Target, the bacterial addiction module toxin RelE: MMKTMKKLVWIGDALKQLKQFPEEIKDSIGYALHQVQEGKVPRNAKPLKGLRPAVMEIVSDYDTNTYRTVYTVKIAEVVYVLHCFQKKSKRGIKTPKQEVELIKQRLREAEILSQNKR

Starting binder, a nanobody: QVQLVESGGGLVQAGGSLRLSCAASGLTSSIRMTAWFRRAPGKEREFVAAIFRFSGLAYYADSVKGRFTISRDHAKNTVSLQMNSLRPEDTAVYYCAAIADHLGFVGTRPEDYDYWGQGTRVTVSA

Backbone model:
């Protein structure tokens, strides 16, 4: 018996950005997002600091680069993918402020979309 | 275009094992995910297992976890399903299916898949 899975919705250019990632990273993110659609938390996901616990990020490493995929939890039956970006930085460096502001903007867009979709 | 051909079906006793293969040809570079579905008589196709082309990550239906293993062989453009500890309720026509180029994430519904094989019959006798 198959469980009902949450719908996956891409905000802004998140999907376009993801398409530019290395193939193995795209597969890894796809696997993680499938787990999210099942209502699970992927091993490589963590809450995004500075935002309410309803926003998570998948952290994927490849070569010397780190790739982040930011998604929502607990907005109805939908997983909204807010942003996908590459970060070239030393381990432990915070998400750039510009990326955080974009995520906040897209979170508001997702909340609006969820209210209009009954 | 992509063509998928299944093989390896047959009759096996309960508790036995069987290995299915799915050979892909044509524009196989466009495939991102390959899956197995099955259809028992009088029922709809149900998801069995899927594997990502590049990472090799695999997903399984709850009913087959621990018994079935999906794997891939890039050199031969094949995806295999090793079925162990078979039960009579595993009796079905098994279909190979593939999702091309788009970033559809693990599709567990038949309508999520772009390409389909003709199927190979598996019969598990009590």
């Amino acid at each position: 018996m198959m469980k009902t899975m949450k719908k996956l919705v891409w905000i802004g250019d998140a999907l376009k950005q993801l398409k530019q990632f290395p193939e193995e990273i795209k597969d890894s993110i796809g696997y993680a997002l499938h787990q999210v659609q099942e209502g699970k938390v992927p091993r490589n996901a963590k809450p995004l600091k500075g935002l309410r616990p309803a926003v998570m990020e998948i952290v994927s490493d490849y070569d010397t680069n780190t790739y982040r995929t930011v998604y929502t939890v607990k907005i109805a039956e939908v997983v909204y993918v807010l942003h996908c970006f590459q970060k070239k930085s030393k381990r432990g460096i915070k998400t750039p402020k510009q990326e955080v502001e974009l995520i906040k903007q897209r979170l508001r867009e997702a909340e609006i979309l969820s209210q209009n979709k009954r | 275009q992509v063509q998928l051909v299944e093989s390896g079906g047959g009759l096996v006793q309960a508790g036995g094992s069987l290995r299915l293969s799915c050979a892909a040809s044509g524009l196989t570079s466009s495939i991102r995910m390959t899956a197995w579905f099955r259809r028992a008589p009088g029922k709809e196709r149900e998801f069995v297992a899927a594997i990502f082309r590049f990472s090799g990550l695999a997903y399984y239906a709850d009913s087959v976890k621990g018994r079935f293993t999906i794997s891939r062989d890039h050199a031969k453009n094949t995806v295999s399903l090793q079925m162990n500890s078979l039960r009579p309720e595993d009796t079905a026509v098994y279909y190979c299916a593939a999702i091309a180029d788009h970033l559809g994430f693990v599709g567990t519904r038949p309508e999520d898949y772009d390409y389909w094989g003709q199927g190979t019959r598996v019969t598990v006798s009590a």

The site on RelE is mostly helical, with acidic Glu23, Glu24 and Asp27, basic Lys19 and Lys26, and a stretch bearing Gly30, Tyr31, His34, Gln37 and Glu38. Strand residues Leu8 and Trp10 add hydrophobic surface. Numbering is sequential along each chain, not by an antibody scheme, and every change is to the binder. Nothing is measured in a lab: structures and outcomes alike are computed.

Design 1 has tyrosine in place of Arg32 and valine in place of Phe54. Predicted affinity: worsened. In the starting design, our incumbent, Arg32 of CDR1 forms salt bridges with target Glu23 and Asp27, though it lies against the like-charged Lys26. Phe54 of CDR2 covers target Glu23, Glu24 and Asp27. The variant has no reliable pose, and losing either the charge or the ring could be responsible.

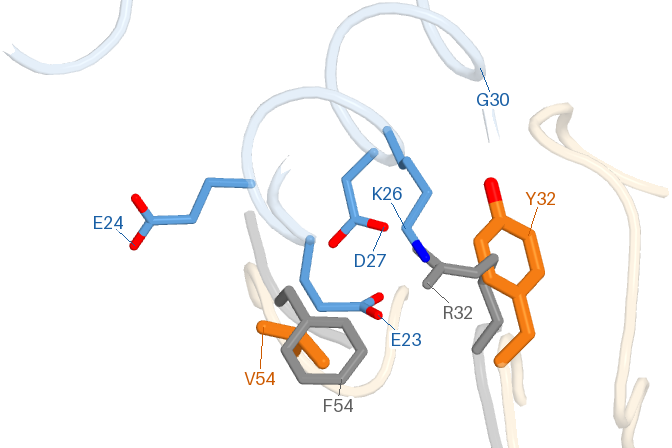
Tyrosine in place of Arg32 and valine in place of Phe54, with old side chains gray, new ones orange, and target residues, including Glu23, Glu24 and Asp27, blue. Here and below, any dashes link polar atoms that lie close in one sampled model; the text counts only contacts that most of the models share.

Design 2, with methionine in place of Phe105, is predicted to bind about as well as the incumbent, which stays. The CDR3 ring rests against target Trp10, Leu18 and Gly30. Methionine reaches target Leu8 instead, and binder Tyr59 picks up target Glu38. One set of contacts appears to compensate for the other.

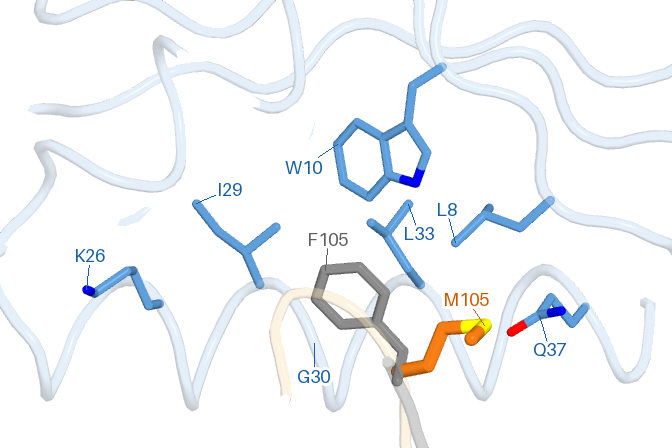
Methionine in place of Phe105, with target Leu8, Trp10 and Gly30.

In design 3, phenylalanine in place of Leu57 and aspartate in place of Val106 are predicted to impair binding. Leu57 of CDR2 leans on target Tyr31, while Val106 of CDR3 sits against target His34 and makes a backbone hydrogen bond to it. The variant cannot be placed with confidence. Crowding at Tyr31 and partial burial of a charge are both plausible costs.

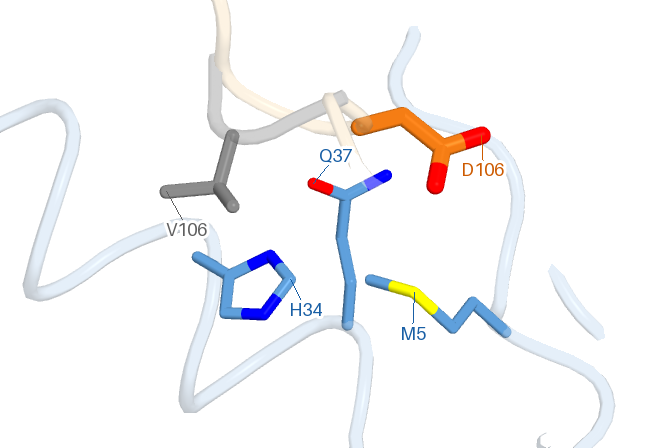
Aspartate in place of Val106, overlaid on the earlier pose, with target Met5, His34 and Gln37.

Once design 4 puts tyrosine in place of Val106, modelled binding is neither tighter nor weaker. Tyrosine gives up target His34 and settles against Gly30, which binder Phe52 no longer contacts. The larger ring seems only to redistribute packing, and the change is not kept.

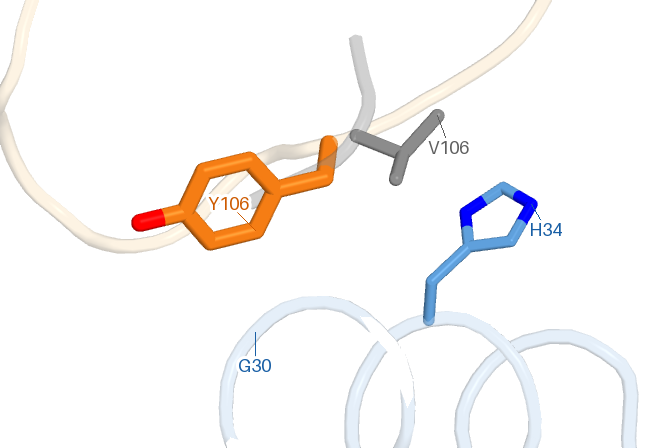
Tyrosine in place of Val106, with target Gly30 and His34.

Design 5, tryptophan in place of Arg32 and isoleucine in place of Ala58: computed binding deteriorates against the incumbent. Tryptophan cannot reproduce the salt bridges to target Glu23 and Asp27, and Ala58 of CDR2 only grazes target Tyr31. Extra bulk may be unwelcome at either position, but there is no dependable pose to check.

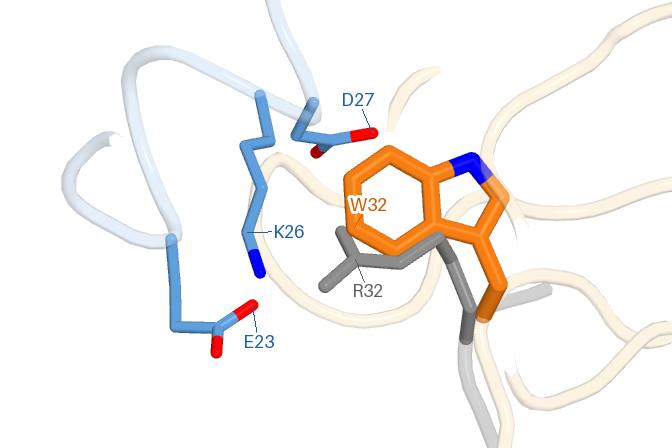
Tryptophan in place of Arg32, with target Glu23, Lys26 and Asp27.

With glutamate in place of Arg32 and tyrosine in place of Thr108, the predicted affinity of design 6 falls. Thr108 of CDR3 only brushes target Met2, Met5 and His34. Glutamate would face the target's Glu23 and Asp27, so repulsion is a reasonable guess, though the pose is uncertain and the tyrosine may contribute.

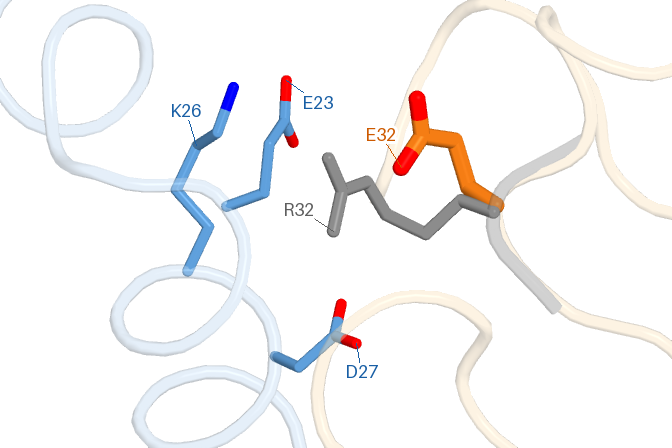
Glutamate in place of Arg32, overlaid on the earlier pose, with target Glu23, Lys26 and Asp27.

Design 7 has asparagine in place of both Ser55 and Val106. Predicted affinity: improved. In CDR2, Asn55 keeps the packing and backbone hydrogen bond with target Asp27 but loses serine's additional hydrogen bond. Asn106 keeps the backbone bond to target His34 without valine's packing. These contacts do not explain the gain. Both changes pass into the new incumbent.

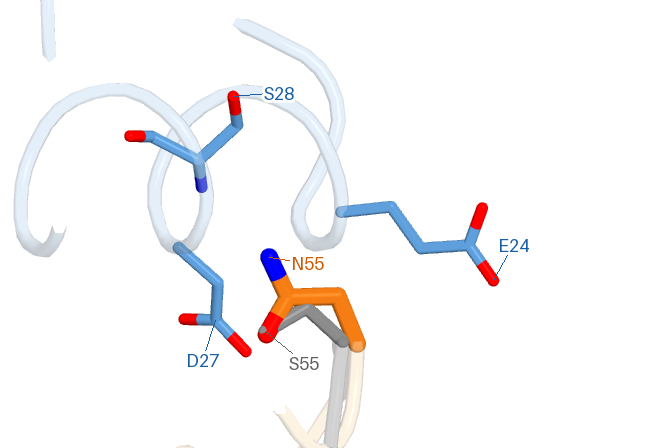
Asparagine in place of Ser55, with target Glu24, Asp27 and Ser28.

Design 8, with threonine in place of Phe105 and valine in place of Asn106, is expected to bind better, and becomes the incumbent. In design 7, Phe105 only skims target Leu8 and Gln37. Threonine, with both a methyl and a hydroxyl, fits against Leu8 and hydrogen-bonds to Gln37. Val106 trades the backbone bond to target His34 for packing.

Contacts shift elsewhere too. Binder Asp101 gains a salt bridge to target Lys19, and binder His102 lies against target Lys26 and hydrogen-bonds to its backbone. Binder Arg32 and Leu103 leave Lys26, and Leu103 also leaves target Leu18. The benefit may come from this resettling of CDR3, and neither change can be credited alone.

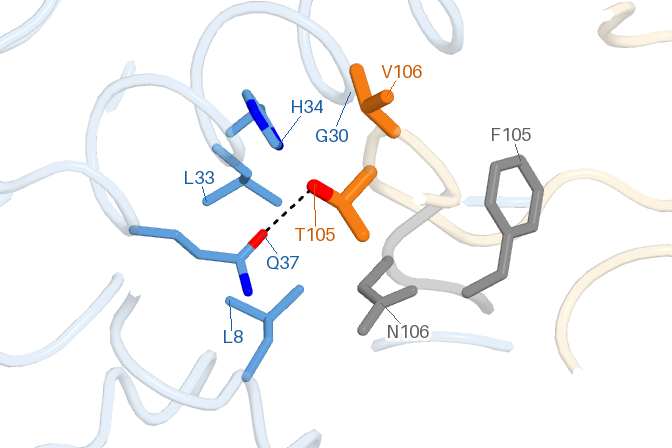
Threonine in place of Phe105 and valine in place of Asn106, the old binder overlaid on the new pose, with target Leu8, His34 and Gln37.

In design 9, tyrosine in place of Arg32 is predicted to impair binding severely. It removes arginine's remaining salt bridge, to target Glu23, and no convincing pose emerges. The effect belongs to this position, but could reflect either the lost charge or the added ring.

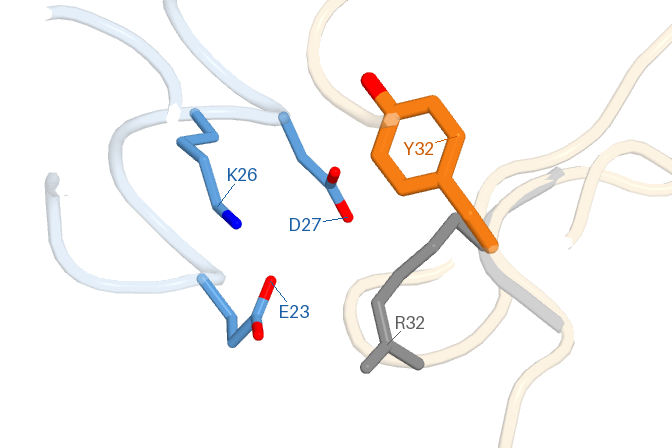
Tyrosine in place of Arg32, overlaid on the earlier pose, with target Glu23, Lys26 and Asp27.

Once design 10 puts methionine in place of Phe52 and lysine in place of Arg53, modelled binding becomes far weaker. In CDR2, Phe52 spans target Asp27, Gly30 and Tyr31, whereas Arg53 hardly reaches Asp27. A flat ring plausibly suits the helix surface that glycine leaves open, but the changes are not separated and the variant's placement is unresolved.

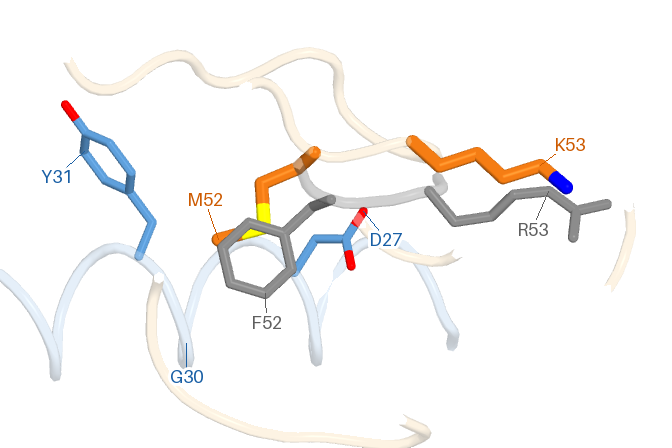
Methionine in place of Phe52 and lysine in place of Arg53, with target Asp27, Gly30 and Tyr31.

Design 11, alanine in place of Phe54 and valine in place of Thr105: computed binding deteriorates sharply. Alanine is probably too short to cover target Glu23 and Glu24 as the ring does. Valine has threonine's shape but no hydroxyl for target Gln37. Either loss could matter, and no trustworthy pose results.

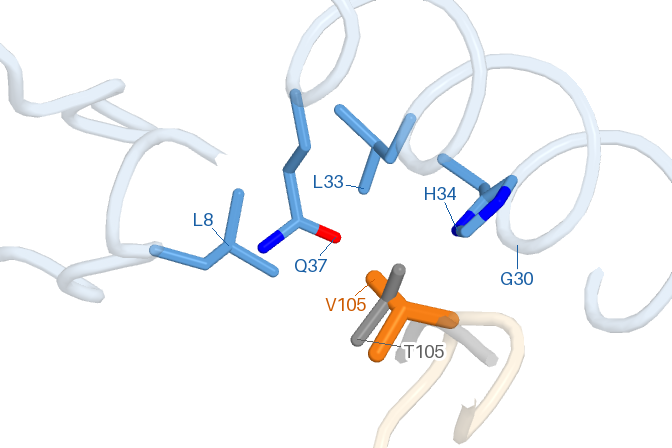
Valine in place of Thr105, with target Leu8 and Gln37.

With serine in place of Asn55 and threonine in place of Val106, the predicted affinity of design 12 falls steeply. Serine shortens the side chain lying on target Asp27, and threonine brings a hydroxyl to valine's contact with target His34. The variant has no settled pose, and the old contacts do not explain so large a response to such modest changes.

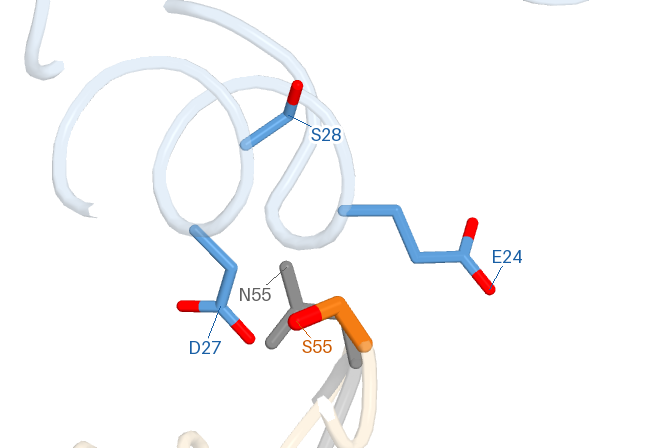
Serine in place of Asn55, with target Glu24, Asp27 and Ser28.

Design 13 has serine in place of Arg32. Predicted affinity: improved. The salt bridge to target Glu23 goes and serine scarcely meets target Asp27, while binder Asp101 adds packing against target Lys19. The positive charge is therefore dispensable in this background. A small, neutral residue may let CDR3 seat better, which would fit the poorer results of designs with tyrosine, tryptophan or glutamate here. This is the new incumbent.

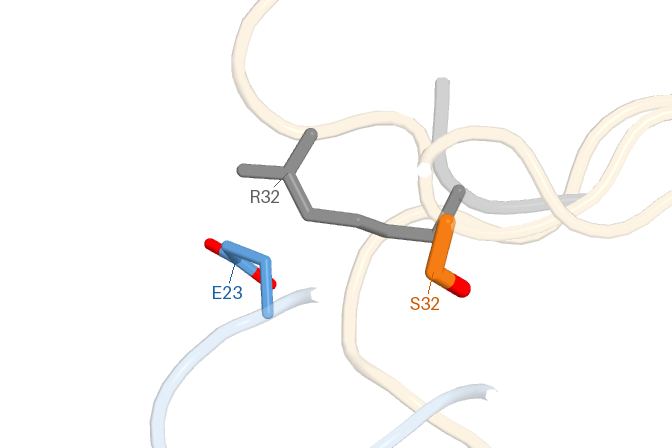
Serine in place of Arg32, with target Glu23.

Design 14, with arginine in place of Asn55 and glutamine in place of Tyr59, is expected to bind far worse. Tyr59 of CDR2 lies against target His34 and Glu38 and hydrogen-bonds to the latter. Glutamine lacks that aromatic surface, and arginine may be too long for asparagine's spot on target Asp27, despite the complementary charge. Without a reliable pose, both ideas remain conjecture.

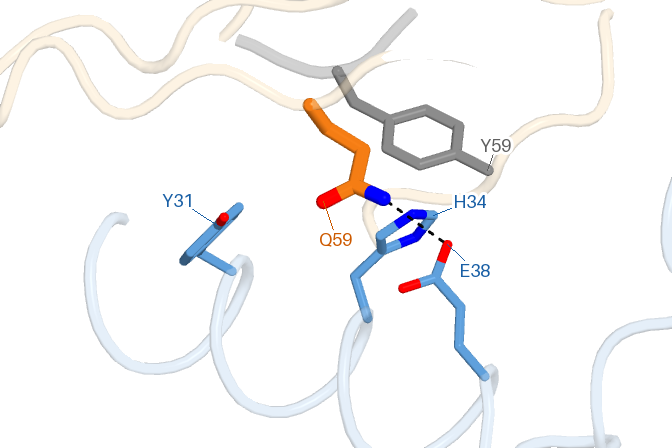
Glutamine in place of Tyr59, with target Tyr31, His34 and Glu38.

In design 15, glutamine in place of Asp101 and asparagine in place of Thr105 are predicted to impair binding greatly. Asn105 preserves threonine's contacts with target Leu8 and Gln37, and binder His102 gains contacts with target Asp27. Neutral Gln101, however, loses both the salt bridge and the packing with target Lys19 and finds no lasting partner. That loss is the likelier cause, though it is not isolated.

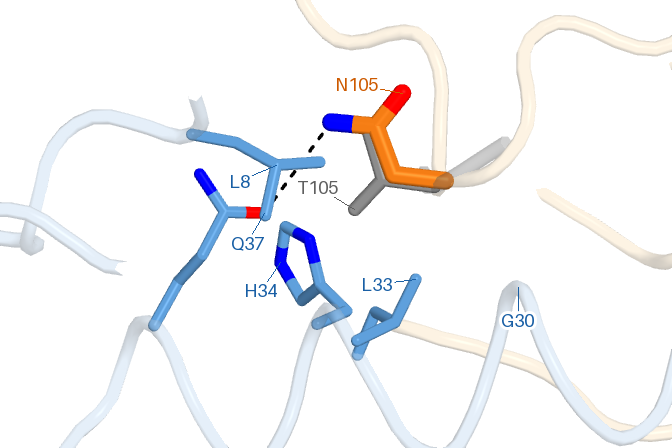
Asparagine in place of Thr105, with target Leu8 and Gln37.

Once design 16 puts serine in place of Asn55 and valine in place of Thr105, modelled binding becomes much weaker. Ser55 adds a hydrogen bond to target Asp27, while Val105 keeps target Leu8 but loses the bond to Gln37. Binder Phe54 stops packing against Asp27, and binder Asp101 parts from target Lys19. The threonine hydroxyl may help hold CDR3 in position, although the serine could share responsibility.

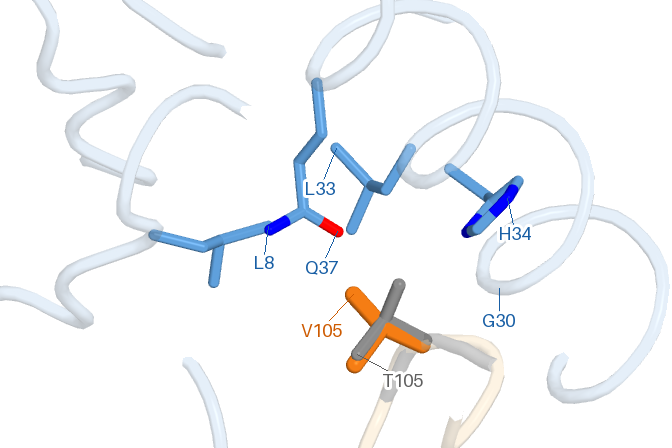
Valine in place of Thr105, with target Leu8, His34 and Gln37.

Design 17, glutamate in place of Asp101 and aspartate in place of Leu103: computed binding deteriorates heavily. Glutamate keeps the charge that pairs with target Lys19 but lengthens its reach. Aspartate puts a charge where leucine lightly meets the target's hydrophobic Trp10 and Leu15. Either could unsettle CDR3, and the variant cannot be placed reliably.

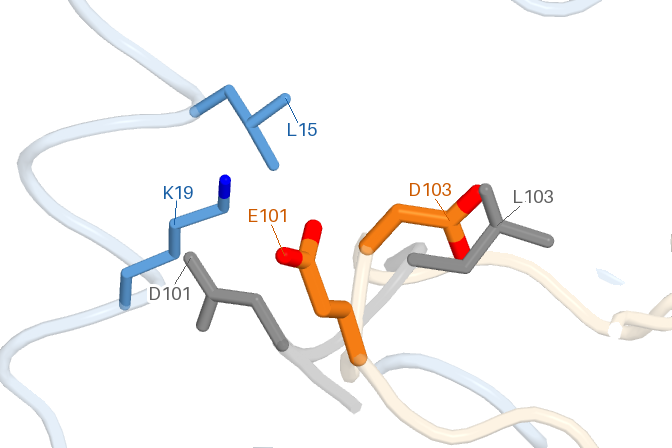
Glutamate in place of Asp101 and aspartate in place of Leu103, with target Leu15 and Lys19.

The best of the series is design 13: QVQLVESGGGLVQAGGSLRLSCAASGLTSSISMTAWFRRAPGKEREFVAAIFRFNGLAYYADSVKGRFTISRDHAKNTVSLQMNSLRPEDTAVYYCAAIADHLGTVGTRPEDYDYWGQGTRVTVSA

It differs from the start by serine in place of Arg32, asparagine in place of Ser55 and threonine in place of Phe105. Its predicted binding is far better than that of the start, and its interface is modelled with moderate confidence.

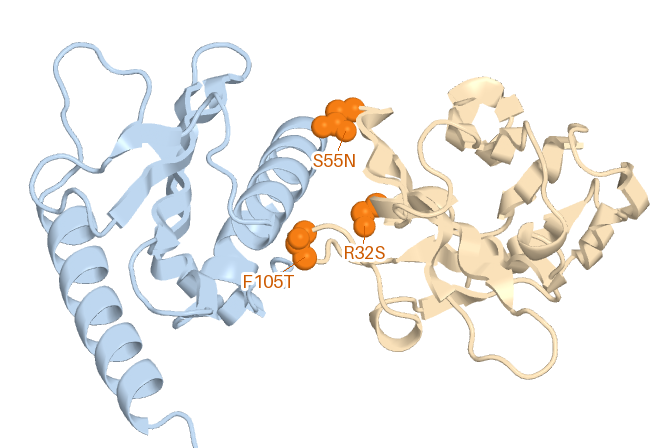
The whole final complex, target pale blue and binder pale orange, with the side chains that differ from the start as orange spheres.

Against RelE, the predictions favor a CDR2 that lays large side chains along the target helix: Phe52 over Asp27, Gly30 and Tyr31, Phe54 over the acidic patch, Leu57 on Tyr31, and Tyr59 on His34 and Glu38. Compact, polar Asn55 sits beside target Asp27. In CDR3 they favor a short acid at 101 for target Lys19, histidine at 102 for target Lys26 and Asp27, threonine at 105 for target Leu8 and Gln37, and valine at 106 against target His34. At binder position 32, small, neutral serine does best among the residues tried, even at the cost of a salt bridge.

The clearest thing to avoid is an aromatic ring at binder position 32. The predictions also disfavor removing the CDR2 rings, altering Asp101, putting valine or asparagine at 105, and adding acids at 32, 103 or 106, though these cautions all rest on paired changes.